Client: A phenylalanine on one of the target's strands lies against the third helix of my 69-residue minibinder. The target is a Peptidase M20 dimerisation domain-containing protein from Enterococcus.

Target sequence: MEKVAAVFMELARCSSPSRGEALVAAYIKNYVAKYPELTVLEDRSGRKIGGNCGNLIVTIPGKAKHLLFDAHMDTVDPCQDVQPEIREGFIYSKGPTILGADDKSGIALMLVLIDALQASSAPHPTVTFLFSISEEQSLQGAKLVEQQVLQAVDFAYVLDGEGPIGTAIAQTPYGCKGTLTVVGKESHAGANPEAGVNAFVVAAEAVSQLTIGRIDPLSTCNIGVAKGGTATNVVMGKLDLQFEARSNQLARLREIITEVKQVFQTTCEKHGAQFFDTLKEGTPGYTLEDDRPILRYFHTACEKCGIDYQTASCGGGSNANVYRMRGIEAVNLSTNMQQIHSVDERIAIDDLCRMESLLKQLIQEHLE

Starting binder: SVDPDDFDINPEALEELERQLRAYGITGALAEDLIRQYKEMLDFNDFVDDEDAEETIVEHGRQVHERMQ

Predicted complex (target, then binder):
Amino acid sequence: MEKVAAVFMELARCSSPSRGEALVAAYIKNYVAKYPELTVLEDRSGRKIGGNCGNLIVTIPGKAKHLLFDAHMDTVDPCQDVQPEIREGFIYSKGPTILGADDKSGIALMLVLIDALQASSAPHPTVTFLFSISEEQSLQGAKLVEQQVLQAVDFAYVLDGEGPIGTAIAQTPYGCKGTLTVVGKESHAGANPEAGVNAFVVAAEAVSQLTIGRIDPLSTCNIGVAKGGTATNVVMGKLDLQFEARSNQLARLREIITEVKQVFQTTCEKHGAQFFDTLKEGTPGYTLEDDRPILRYFHTACEKCGIDYQTASCGGGSNANVYRMRGIEAVNLSTNMQQIHSVDERIAIDDLCRMESLLKQLIQEHLE
Amino acid sequence: SVDPDDFDINPEALEELERQLRAYGITGALAEDLIRQYKEMLDFNDFVDDEDAEETIVEHGRQVHERMQ
């Protein structure tokens, strides 16, 4: 069995929910300890978020460029007592647990890359391997990495994507989520409805002035949950609406949010209601043009490995979004993890091997 | 909220939220409602971390408290 697949299967057995990654961290420390000249630095990020370990950082000095590779150590629940098994070239979890291809596949690849760099006297760039905590809960680990770790990094490759080997996630949306609240005034619905202000009716009038669903080719919004009311015979005094909007363009997202707030504010004022919101923009999205150096390096590596290069859009973000927000050229790359965040999660052994070869070539491209 | 996943909440962050609400004179039913909203925000809104949710709910609570006087 190929080393990367064996390492992945060992990692899969280490239970590691968000803020509970210490078993994976211990595995990584023990793995790297075979190279006494390497140091595994553990930062203090775990203490800040109530976790049992911090981010792990291993830097192998080189020349020319400084590369960062990132994979996250946490796996979504249920991730206790995972028993990996091989069926028809794929690795699965036996039983009702999530395998952890997201993102122990990236960790396994980074560990075998450390082996390859240590085994060869060939020149290479400086490479930092960052094993992050709590990615699945608001990208917290990457947000807490000290800037001095990142400030010399030229390019960051996050190993956390779906799609065929050779896929770069070149587009992620900008998003905004939160609660829209309409506060009206309760009254007895039968005896004196005119003394009340019906929050549901006010909200309905506001919503009727908006496009919910597909707004334009780049943008959507949704109201997925509505909660309000106290009794059938009482005019509804308060309504909470759980709202989200997404756009591939930040300016467009902000136009959408401004319109939503203005429509609700104006409608509430018209009817003597009050409007409040808790809308919050998420970590910024991004769009990478094919001519960006990070994509050109990856494309060339794919060609030299005989792997079809492609770009894709993803509906969610990754630590690449954080590194880009922090001023680093970054992209999320696919390991072809499949059915993520479900008990049917799987990954092909051949894809792990192909990605290992691709990443070795990618590292070499940064010498030129 | 009746979400059984409340155990995912960082207890130190929840204590800080409760302390800030009390410091602004927000108690009783409004405080309970805001704590529920904080937990719901962390559950459904993957764009916020504990600090973002705390700041958002405290500011929201201040606005509601001042306007509903």

Consultant: Every structure and outcome here is computed from a model of the interface, not measured. Each variant is compared with the best design so far, the template.

Client: What does N45->Y/H60->F do?

Consultant: Predicted affinity falls sharply. In the template, binder N45 hydrogen-bonds to the backbone of target K177, and binder H60 rests against target F276 and T278. Larger side chains may fit poorly, but the variant has no reliable pose to show this.

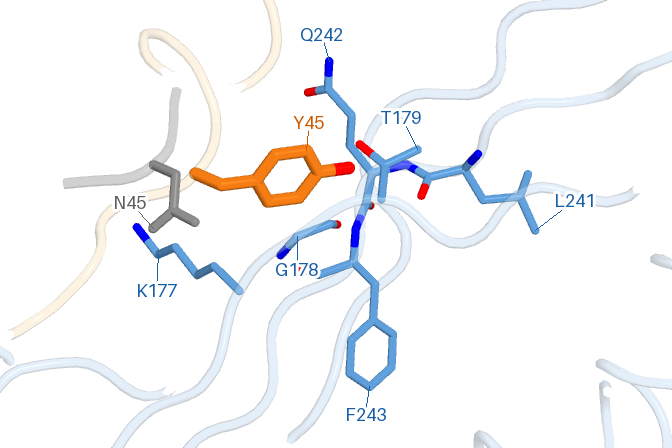
N45->Y is overlaid on the template's pose near target K177 and Q242, with the old side chain gray, the new one orange and target residues blue. Here and below, any dashes link polar atoms that lie close in one sampled model; only those that persist from model to model count as bonds in the text.

Client: And N45->Y/F47->Q?

Consultant: This is predicted to be very harmful, and its placement is uncertain. Besides replacing N45, it removes a binder loop ring lying against target G175, C176, K177 and G282. Glutamine may cover that surface less well than a flat ring.

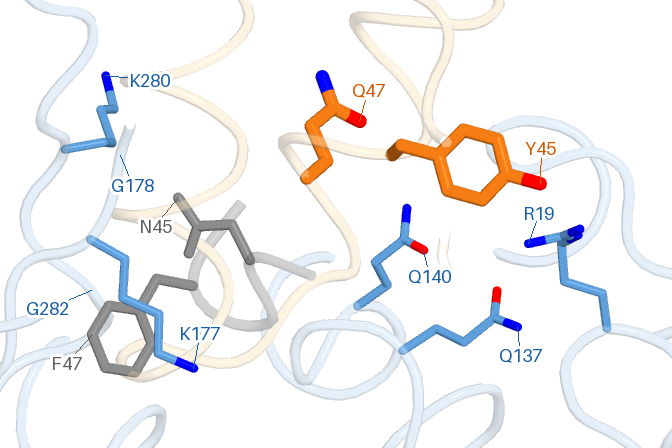
N45->Y/F47->Q is laid onto the template's pose beside target K177, G178 and G282.

Client: How about V64->R/R67->N?

Consultant: Predicted affinity decreases. Both original residues touch target F276 from binder helix 3, and R67 also reaches target Q274. Losing valine's nonpolar contact could matter, though the new contacts are unresolved.

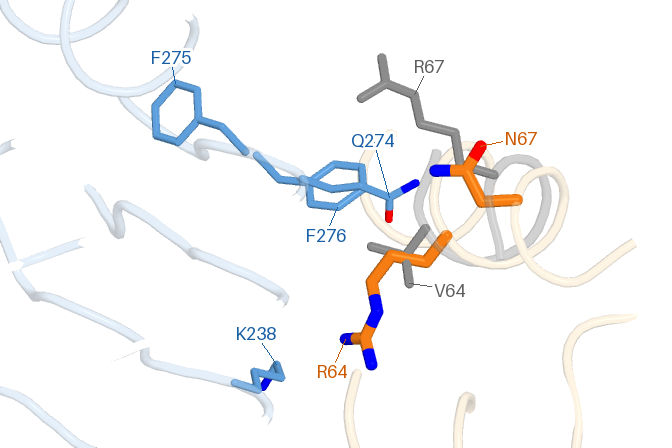
V64->R/R67->N is shown with target K238, Q274 and F276.

Client: What happens with E40->P/D52->E?

Consultant: It is expected to hurt badly. Binder E40 forms a salt bridge with target K227, and binder D52 meets target K280. No dependable pose emerges, but proline removes a charge and may distort helix 2.

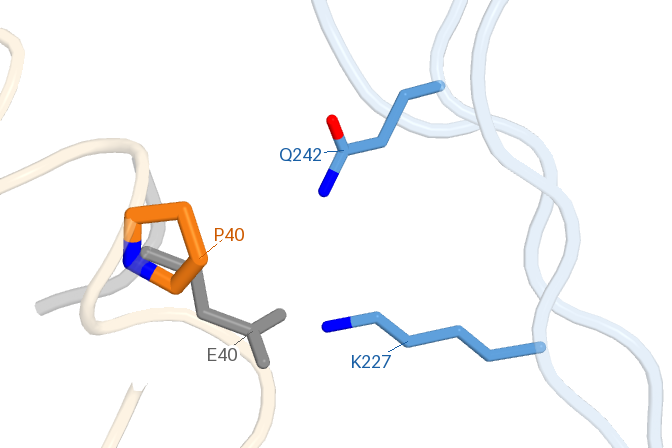
E40->P is superimposed on the template's pose near target K227 and Q242.

Client: And M41->H/H60->T?

Consultant: This variant is predicted to bind far more weakly, with no clear placement. Binder M41, in helix 2, only grazes target T278. Threonine may not reproduce the fit of binder H60 against target F276, but neither change appears alone.

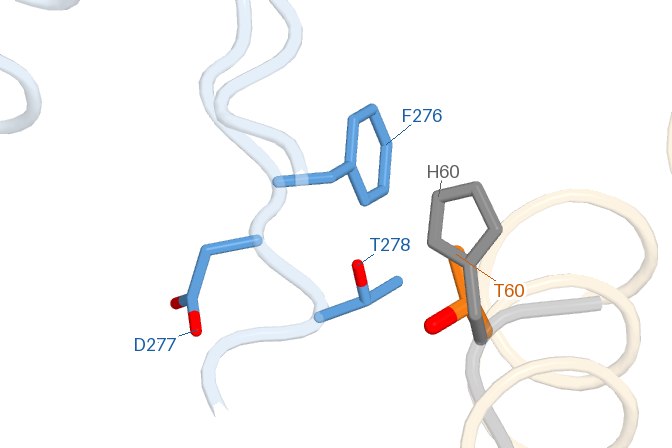
H60->T appears on the template's pose beside target F276, D277 and T278.

Client: What of D8->K/D49->M?

Consultant: Predicted affinity drops steeply. Binder D8 makes a backbone hydrogen bond with target R19, while binder D49 brushes target Q140 and K143. Removing loop acids near positive side chains may be costly, although the new arrangement is uncertain.

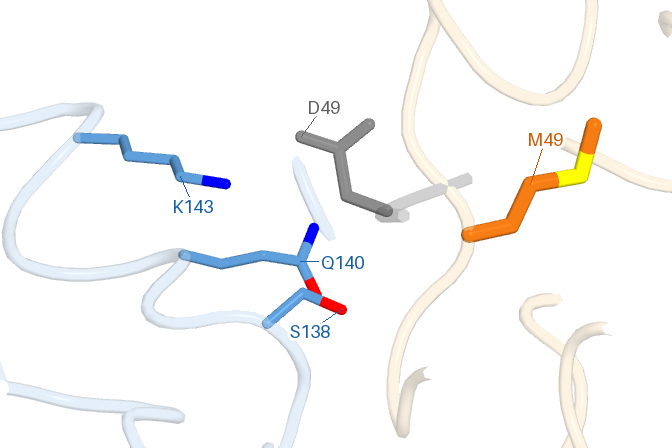
D49->M is overlaid on the template's pose near target S138, Q140 and K143.

Client: How does N10->S/M68->E fare?

Consultant: It is predicted to be strongly harmful. Binder loop residue N10 touches target I49, and binder M68, in helix 3, has no consistent partner. Without a trustworthy new pose, these contacts don't explain so large a loss.

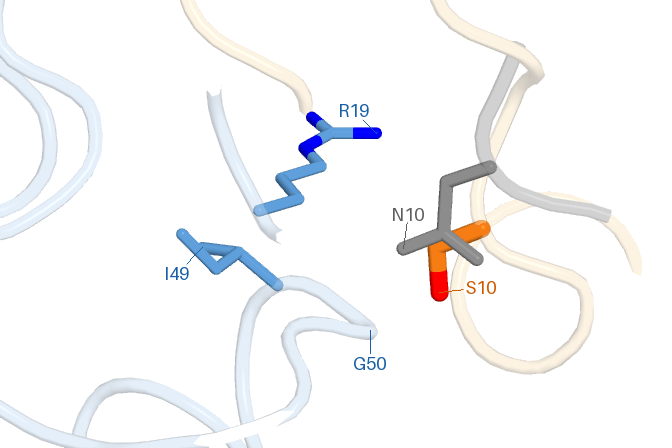
N10->S is shown with target R19, I49 and G50.

Client: And Q63->W/M68->W?

Consultant: Predicted affinity decreases greatly. Binder Q63 already sits against target F276, so bulky tryptophans on helix 3 may crowd the interface. Where they would settle is unclear.

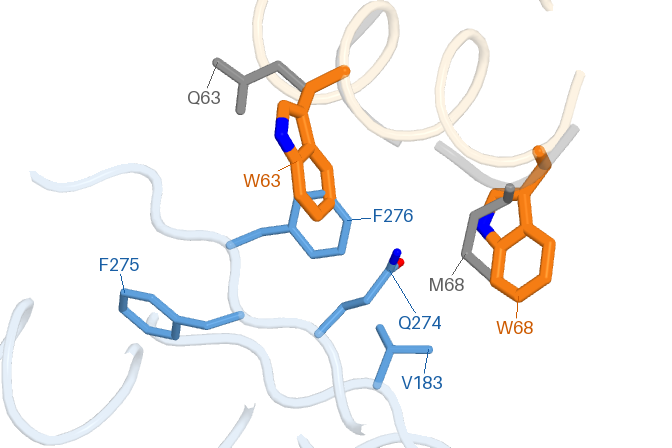
Q63->W/M68->W is laid onto the template's pose near target V183 and F276.

Client: What about D46->L/D49->V?

Consultant: The pair is expected to hurt considerably, and yields no convincing pose. Leucine cannot keep binder D46's salt bridge to target K177, and valine removes the acid near target K143. This loop may need polar groups among those lysines.

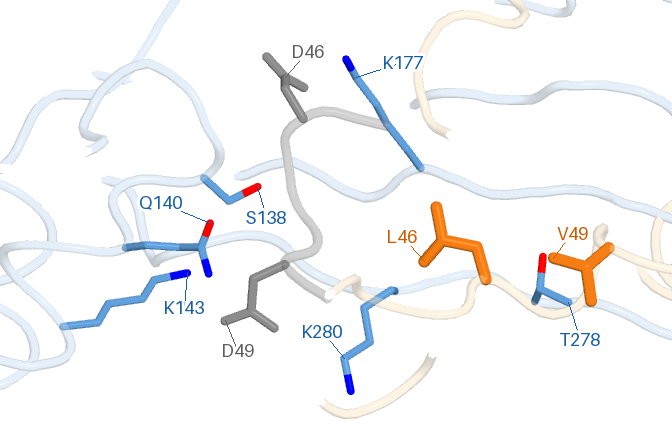
D46->L/D49->V appears on the template's pose with target K143, K177 and K280.

Client: And H60->I/R67->L?

Consultant: Much weaker binding is predicted. Both original binder residues contact target F276, and their replacements cannot be placed reliably. Simply adding hydrophobic side chains around that ring seems insufficient.

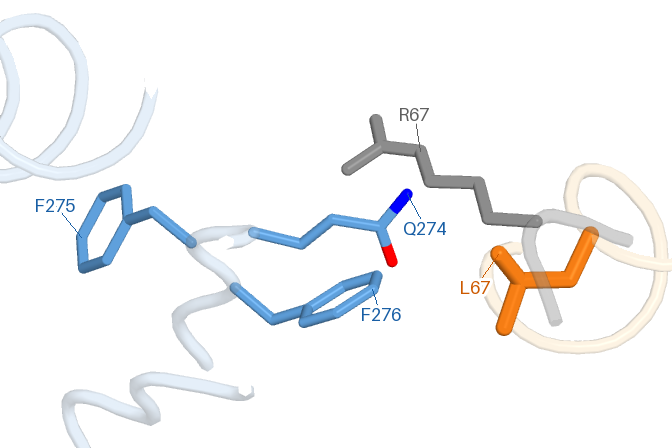
R67->L is superimposed on the template's pose beside target Q274 and F276.

Client: How about N45->F/F47->L?

Consultant: Predicted affinity falls a long way, so the starting binder remains the template. Phenylalanine lacks the amide that binder N45 offers to the backbone of target K177, and leucine replaces the ring beside target C176 and G282. As with tyrosine, a ring at position 45 may suit this loop poorly, but the pose is doubtful and either change could be responsible.

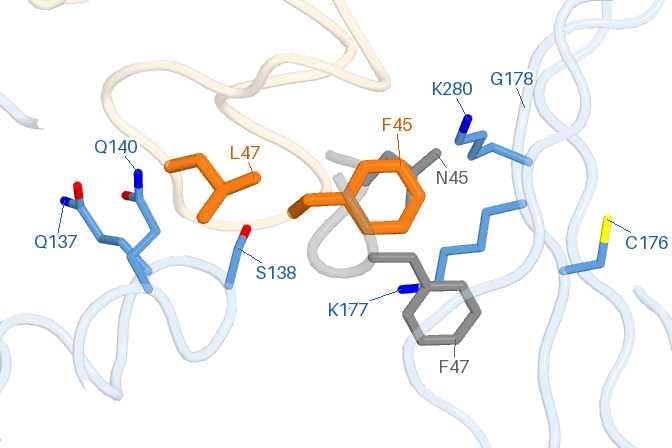
N45->F/F47->L is overlaid on the template's pose near target C176, K177 and G178.

Client: What does A29->E/R67->A do?

Consultant: Predicted affinity rises sharply, making this the new template. Binder A29, in helix 2, has no stable contact, whereas E29 forms a salt bridge with target K227. Binder A67 keeps target F276 and touches V183 instead of Q274, perhaps because a small side chain lets helix 3 settle differently.

The whole pose shifts. Binder D33 gains a salt bridge to target K227, binder Q37 hydrogen-bonds to target D240, and binder F7 meets target Q137. In exchange, binder E40, F47 and V48 lose their respective links to target K227, K177 and S138. Neither change can take sole credit.

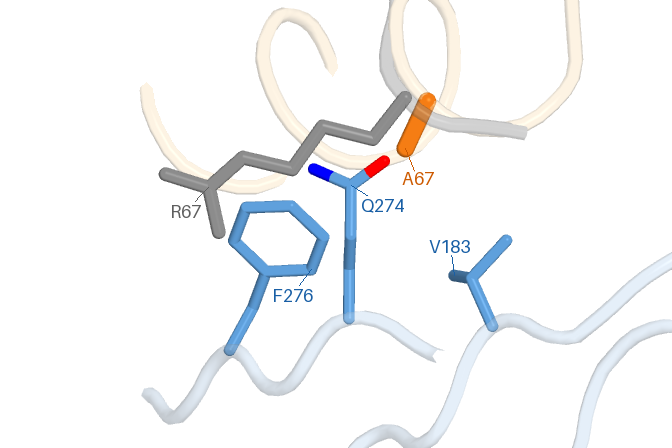
R67->A is shown near target V183, Q274 and F276, with the old binder laid onto the new pose.

Client: And I9->V/D43->A?

Consultant: This variant is predicted to bind more tightly and becomes the template, retaining E29 and A67. Binder loop residue I9 has no regular partner, and V9 only skims target R19. In binder helix 2, A43 keeps D43's backbone hydrogen bond to target S138, which needs no acidic side chain.

Those local contacts explain little, so the benefit may come from adjustments elsewhere. Binder D46 now meets target L139 and makes a backbone hydrogen bond to K143, while binder F47 reaches target M325. Binder D8 gives up a salt bridge to target R19, and binder V64 leaves target T181.

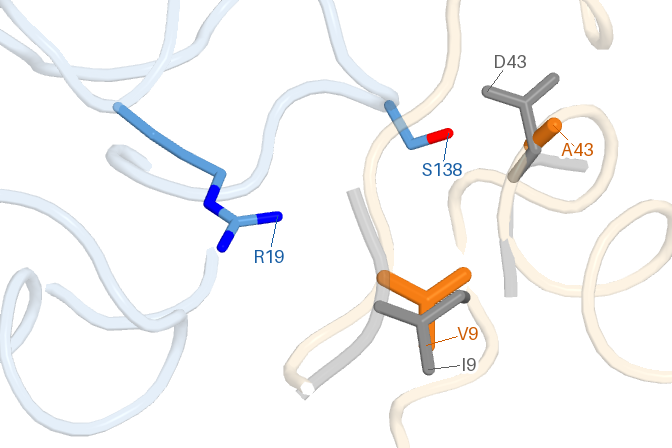
I9->V/D43->A is shown with target R19 and S138.

Client: What happens with Q37->R/F44->N?

Consultant: Predicted affinity decreases, and the template stands. Both positions lie in binder helix 2. Q37 touches target T179 and hydrogen-bonds to D240, whereas the longer R37 bonds to target Q242 instead. Binder F44 rests against target K177 and makes a backbone hydrogen bond with it, but N44 hardly reaches target K177 or S138.

Binder D33 also loses its salt bridge to target K238. These losses may outweigh binder D8's restored bridge to target R19 and binder V64's new contact with target K238.

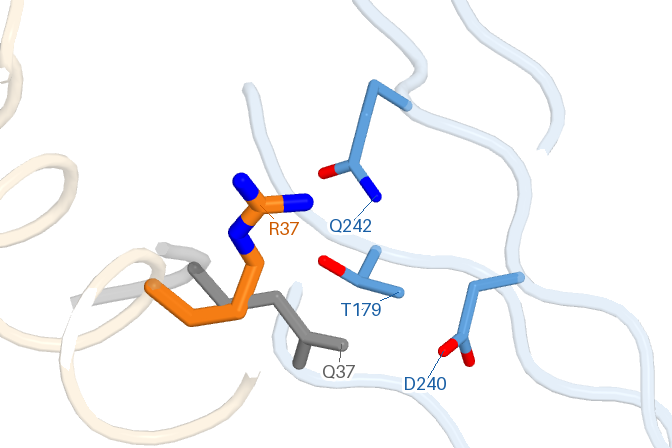
Q37->R is shown beside target T179, D240 and Q242.

Client: Which design comes out best overall?

Consultant: The one carrying I9->V/A29->E/D43->A/R67->A. It is predicted to bind far more tightly than the starting binder, with a confidently modelled interface.

Final binder: SVDPDDFDVNPEALEELERQLRAYGITGELAEDLIRQYKEMLAFNDFVDDEDAEETIVEHGRQVHEAMQ

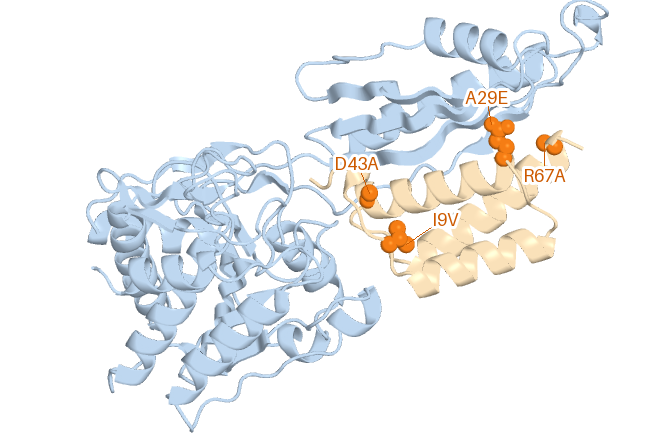
The whole final complex shows the target in pale blue, the binder in pale orange and the side chains of I9->V/A29->E/D43->A/R67->A as orange spheres.

Client: So what does this target want from a binder?

Consultant: The predictions favor covering target F276 with binder H60, Q63, V64 and a small residue at 67. Histidine at 60 offers both a ring and a hydrogen bond to target T181. Along helix 2, they favor an acid at binder 33 for target K227 and K238, glutamine at 37 for target D240, and phenylalanine at 44 against target K177. Binder E29 accompanies the largest gain, though its salt bridge is not among the final contacts. In the following loop, binder D46 lies against target S138, L139 and T283, and aromatic binder F47 against target G282 and M325.

Because the changes come in pairs, lessons about single positions are tentative. Still, the predictions argue against rings at binder 45, proline within helix 2, tryptophans at 63 and 68, replacing H60 or F47, and stripping acids from the loops that face the target's lysines and arginine.